# Fitting a Helical Minibinder to a PTS EIIB Domain

How does a binder cover a surface that is greasy in one place and polar right beside it? Our target, a PTS EIIB type-2 domain-containing protein from Actinomycetes, poses this problem. Valine, methionine and leucine project from a helix, while nearby hydroxyls and backbone groups need hydrogen-bond partners once water is pushed aside.

Here is the target: MKHVAVVCGAGVATSSVIRKRIEAHYDVRKIDVNVTQATVMDLLSPQFSADAIVTTVTIPTSIGIPQLSGMPLLLGTDSRVTFEALDQLLGFTSRREDPQA

And here is the starting design, an 85-residue minibinder: SRAAAAEAERKLDRGQARLIELNEQFRAARTRRAKLKRVRQAEQNVRDMVADQRGRGRAGRRYFAELRGIERHVRRLRRLALRAP

This is the structural model for those sequences.
Amino acid sequence: MKHVAVVCGAGVATSSVIRKRIEAHYDVRKIDVNVTQATVMDLLSPQFSADAIVTTVTIPTSIGIPQLSGMPLLLGTDSRVTFEALDQLLGFTSRREDPQA
Amino acid sequence: SRAAAAEAERKLDRGQARLIELNEQFRAARTRRAKLKRVRQAEQNVRDMVADQRGRGRAGRRYFAELRGIERHVRRLRRLALRAP
Repeated sequence: MKHVAVVCGAGVATSSVIRKRIEAHYDVRKIDVNVTQATVMDLLSPQFSADAIVTTVTIPTSIGIPQLSGMPLLLGTDSRVTFEALDQLLGFTSRREDPQA
Repeated sequence: SRAAAAEAERKLDRGQARLIELNEQFRAARTRRAKLKRVRQAEQNVRDMVADQRGRGRAGRRYFAELRGIERHVRRLRRLALRAP
């Protein structure tokens, strides 16, 4: 099961919106994805792991986990492009398979 | 004000991003000396973040809990560094 961590700043309400939209997207497609909400403090832990991060805060690429902006999902703009990119990060479309979102 | 709150948030974001970077550099460092170098940089970064938010009055006070958590984390990094070879 792939794991997506949603990271937002001090306003926790935005991370639950993003989490629920990701969960709904994959539930409709019958794909099991574990979606969690995480904080910046969680990112500092050596035990932190995820297959992808969806974030509204600045996270350096040196953290070594693939990441996407969560702003399109929060704002409700162009979410199809975001989910296509998320599929690629999770390996669902790692070949020439581009499932329609 | 909304403008004051937005600026405090942007400053917090910048400081947190630097902390994440220093945290990764700490984990990559292999010796006590190298780890302590990163700890000293992280300690300064946190002091700067705290001073900045304290200077912002009410807008900065909303982040004091996060800053205390960050301070605890950096203290933990120092303890870990002292155990390194």

All structures and binding outcomes here are computed predictions, not measurements. Each trial makes one mutation in the binder and compares it with the reference, the best design so far.

## 1. H73I

We begin in helix 3 with H73I, which is predicted to destabilize the complex greatly. In the reference, H73 rests against the target's M41 and L44. Isoleucine looks like a natural partner for both, yet the variant has no reliable placement on the target, so hydrophobicity alone appears insufficient.

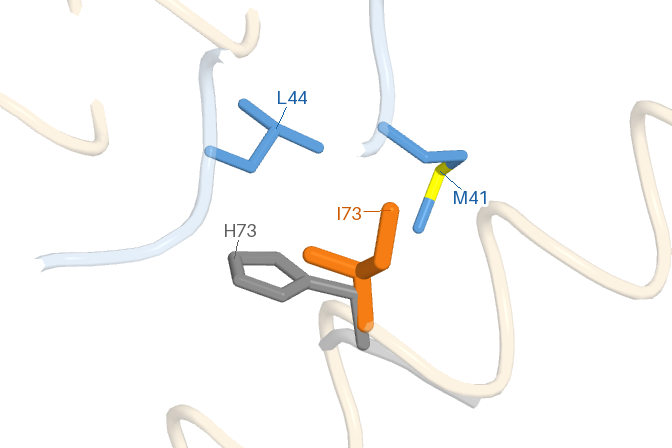
H73I is laid onto the earlier design's pose, with the old side chain gray, the new one orange and target residues M41 and L44 blue. These views use one predicted model apiece and draw its polar contacts as dashes; the description keeps to bonds found in a majority of the models.

## 2. L19Y

With L19Y, in helix 1, the modelled interface deteriorates sharply. L19 meets the target's L44, leucine against leucine. The tyrosine variant cannot be positioned with confidence, perhaps because a rigid ring needs more room than this contact offers.

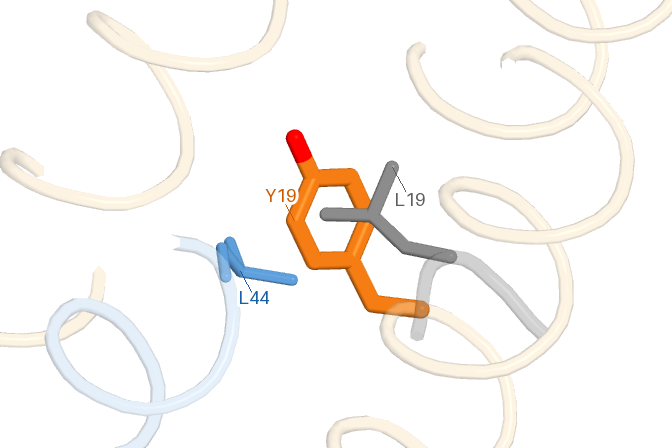
L19Y is shown beside target residue L44.

## 3. H73F

Back in helix 3, H73F ranks far lower than the reference. Phenylalanine keeps a flat ring where histidine touches the target's M41 and L44, but the binding geometry becomes uncertain. Since isoleucine fares similarly, histidine's compact shape or its polarity may matter.

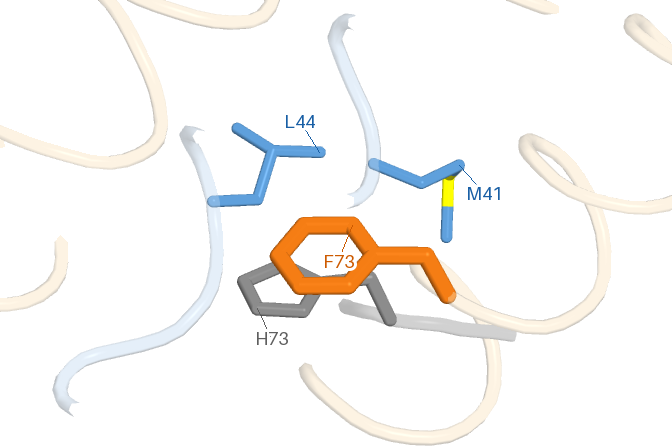
H73F appears with target residues M41 and L44.

## 4. R27S

R27S, in helix 1, makes the modelled interaction much weaker. Arginine donates a hydrogen bond to the backbone of the target's S45 and lies against P46 in the same loop. Serine is probably too short for either job, although we have no dependable structure to check.

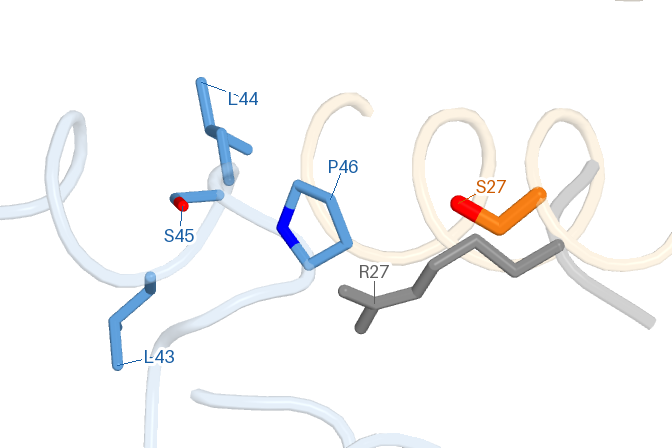
R27S is shown with target residues L43, L44, S45 and P46.

## 5. R27M

R27M also ranks far lower. Methionine restores much of arginine's length, but cannot donate a hydrogen bond to the target's S45 backbone, and again no trustworthy arrangement emerges. Together, the two mutations suggest that this reference depends on a long side chain with a polar tip.

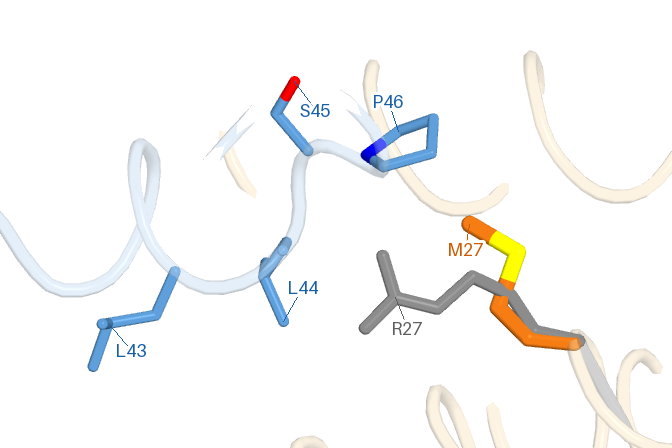
R27M is laid onto the earlier design's pose near target residues L43 to P46.

## 6. D13Q

Earlier in helix 1, D13Q is predicted to destabilize the complex severely. Aspartate sits against the target's T58 and hydrogen-bonds to both its side chain and its backbone. Glutamine is longer and neutral, which plausibly upsets that geometry, though the variant's own contacts remain unresolved.

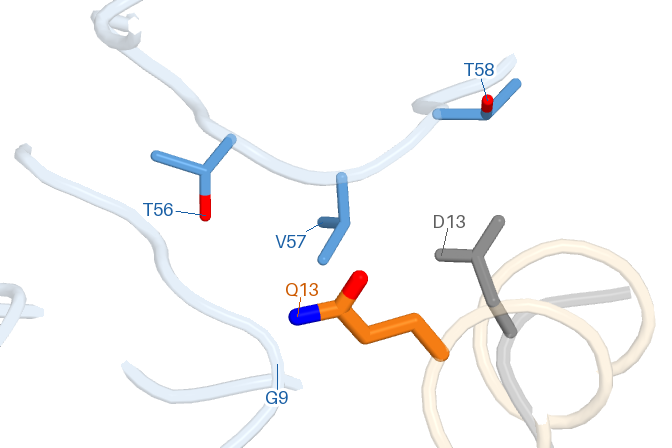
D13Q appears among target residues G9, T56, V57 and T58.

## 7. A17R

One helical turn along, A17R makes the modelled interface deteriorate greatly. Alanine's methyl group lies against the target's T58. The arginine variant finds no convincing fit, and a reasonable inference is that the helix runs too close to this loop for a large side chain.

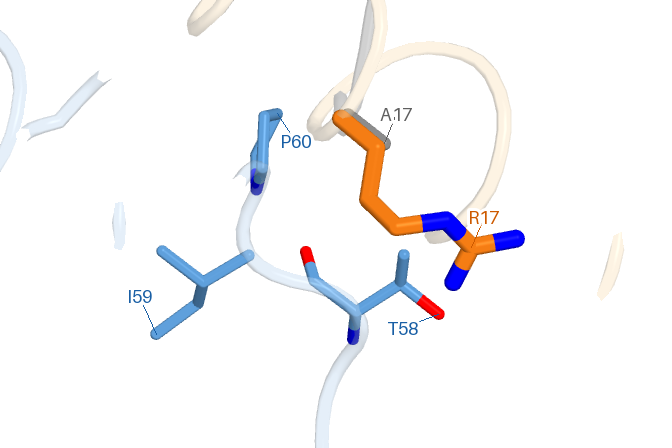
A17R is laid onto the earlier design's pose beside target residues T58, I59 and P60.

## 8. E24V

With E24V, also in helix 1, the modelled interaction gets much stronger. Glutamate touches the target's S62 and I63, whereas valine touches only S62, so the contacts alone do not explain the gain. Possibly valine avoids the cost of stripping water from a carboxylate that has no hydrogen-bond partner on the target. We carry V24 forward in the new reference.

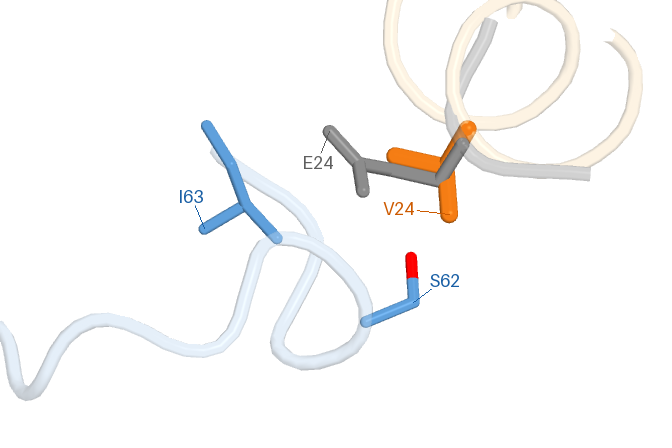
E24V is shown with target residues S62 and I63.

## 9. A17I

A17I ranks far below this new reference. The alanine next to the target's T58 becomes a branched hydrocarbon, and the binder's placement turns uncertain. Both a charged and a nonpolar replacement fare badly, which points to size as the shared problem.

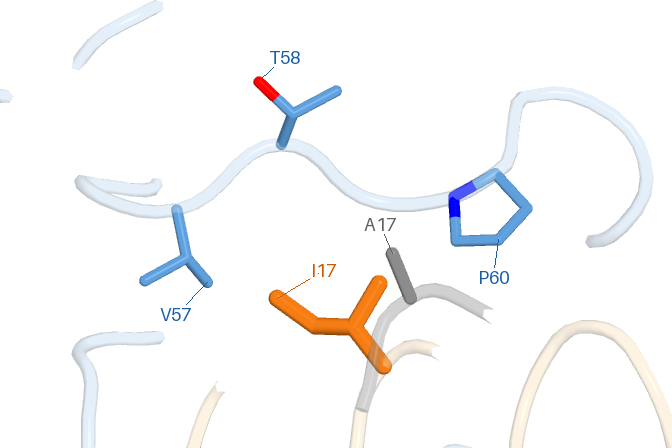
A17I appears beside target residues V57, T58 and P60.

## 10. I70V

In helix 3, I70V makes the modelled interaction weaker. Isoleucine only grazes the target's M41, and valine does the same. The contacts offer no clear explanation, though losing a carbon may leave a loosely filled space emptier still.

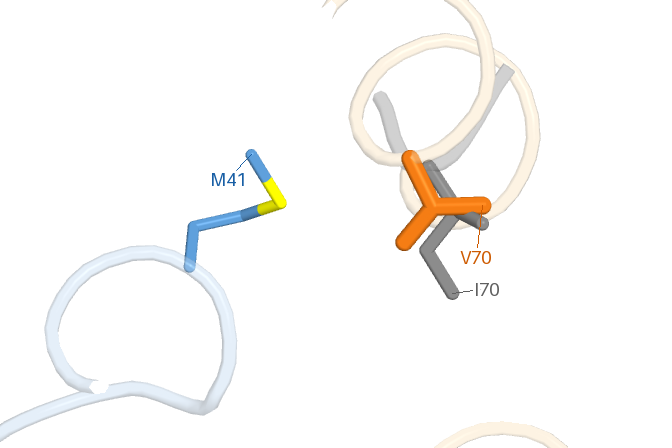
I70V is shown near target residue M41.

## 11. L19F

L19F is predicted to destabilize the complex substantially. Phenylalanine keeps leucine's contact with the target's L44, but elsewhere the binder's H73 loses touch with the target's M41. The ring may shift how the helices sit, a reading that also fits the tyrosine result.

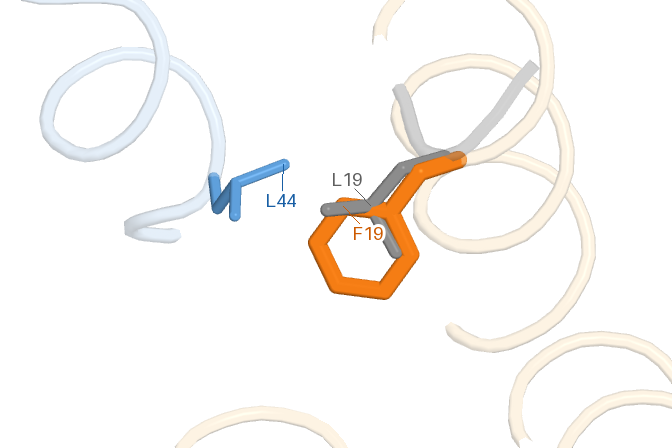
L19F appears next to target residue L44.

## 12. Y63T

Y63T, in helix 3, leaves the ranking essentially unchanged. Tyrosine leans on A10 in a target loop, while threonine makes no lasting contact with the target. That interaction apparently contributes little. The reference keeps Y63.

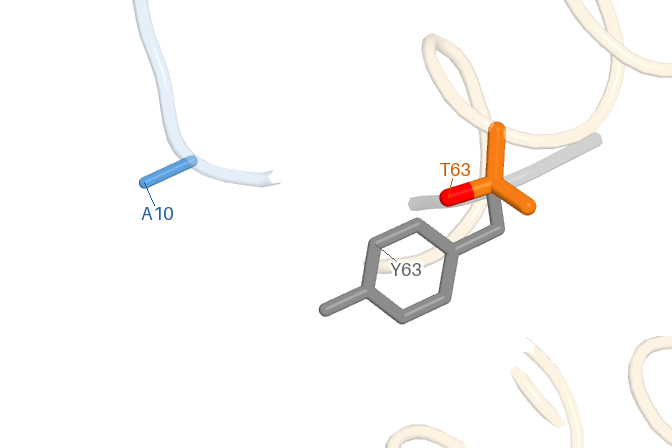
Y63T is shown with target residue A10.

## 13. E21L

With E21L, in helix 1, the modelled interface deteriorates sharply. Glutamate's hydrogen bond to the target's S62 gives way to a nonpolar contact with the target's P60, apparently a poor exchange. Notice the contrast with position 24, where the glutamate has no such bond to lose.

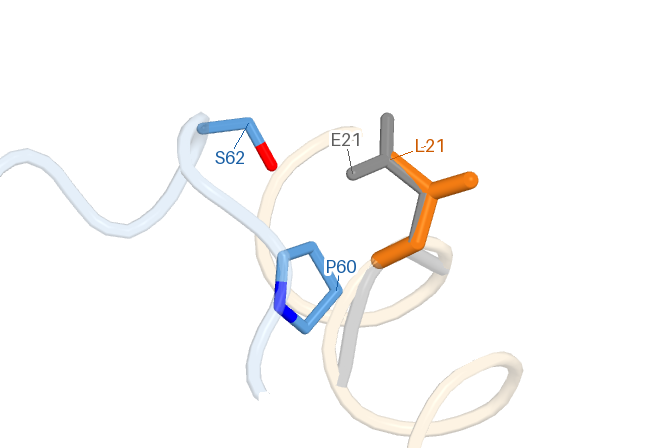
E21L appears with target residues P60 and S62.

## 14. D13E

D13E makes the modelled interaction far weaker. In the current reference, aspartate touches the target's V57 and T58 and hydrogen-bonds to the T58 side chain and backbone. Glutamate instead lies against the target's G9 and V57, without those bonds. Charge is preserved, so the likely culprit is the extra methylene, which glutamine shares.

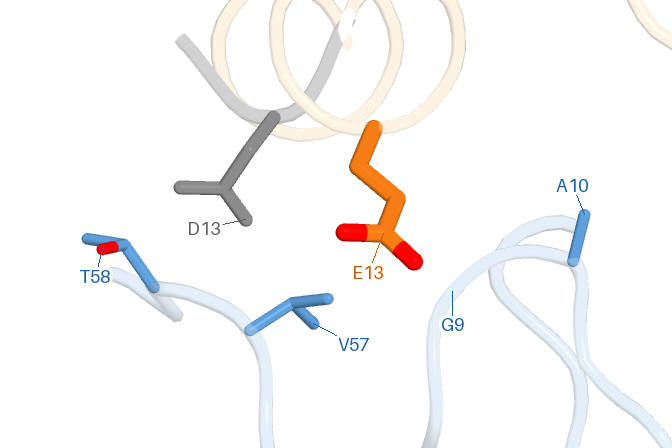
D13E is shown among target residues G9, A10, V57 and T58.

## 15. I70Y

I70Y is predicted to stabilize the complex. Where isoleucine just brushes the target's M41, tyrosine spreads across V40, M41 and L44 on the target helix. A broad ring suits this hydrophobic patch, and a need for reach would also account for the shorter valine ranking lower. Y70 joins V24 in the reference.

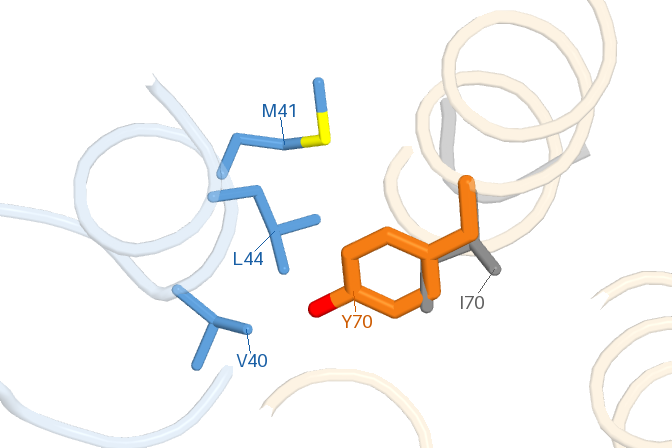
I70Y appears with target residues V40, M41 and L44.

## 16. L12V

L12V, in helix 1, ranks about level with the reference. Neither leucine nor valine stays in contact with the target, which probably explains the indifference. We keep L12.

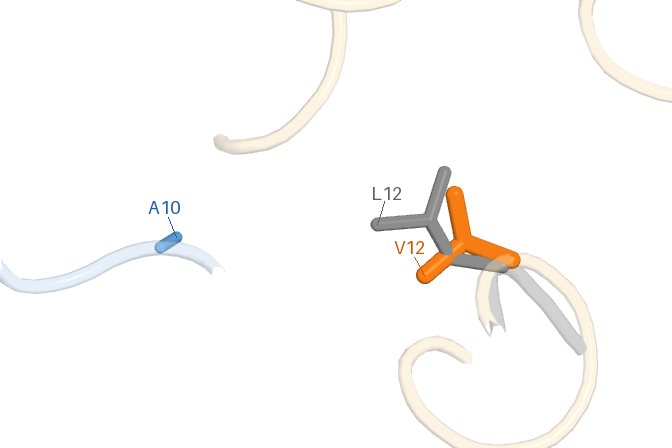
L12V is shown with target residue A10.

## What this target wants

The best design overall carries E24V and I70Y. It ranks far higher than the start, and its interface is predicted with confidence.

Here is its sequence: SRAAAAEAERKLDRGQARLIELNVQFRAARTRRAKLKRVRQAEQNVRDMVADQRGRGRAGRRYFAELRGYERHVRRLRRLALRAP

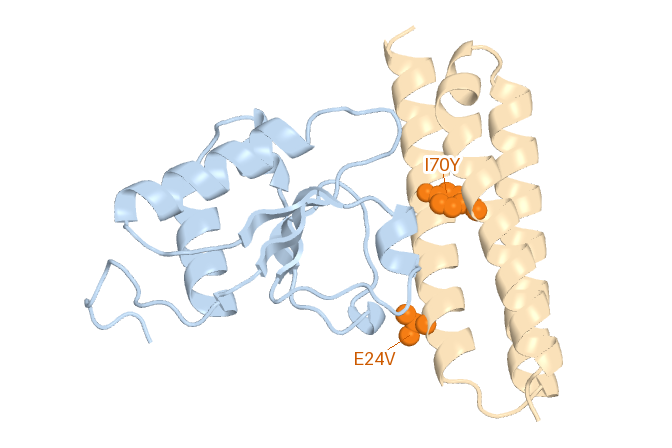
The whole final complex shows the target in pale blue and the binder in pale orange, with the side chains from E24V and I70Y as orange spheres.

On the target's hydrophobic helix, the predictions favor side chains matched to the available space: tyrosine at binder position 70, leucine at 19 and histidine at 73. The binder's Q16 and I20 also cover the target's V40, and its N23 hydrogen-bonds to the target's L44 backbone, although no trial tests these positions.

Around that patch, they favor polar groups with the appropriate reach. The binder's short D13 bonds to the target's T58, and its E21 to the target's S62. Arginine is preferred at binder position 27, though in the final model it retains only its contact with the target's P46. Binder position 17 does best as a small alanine, and 24 as valine rather than glutamate, while 12 and 63 tolerate the replacements tried.

The predictions argue against bulk at 17, aromatic rings at 19, a longer side chain at 13, a shorter one at 27 or 70, and nonpolar replacements at 21, 27 or 73. They favor filling loosely packed space while leaving existing hydrogen-bond partners in place.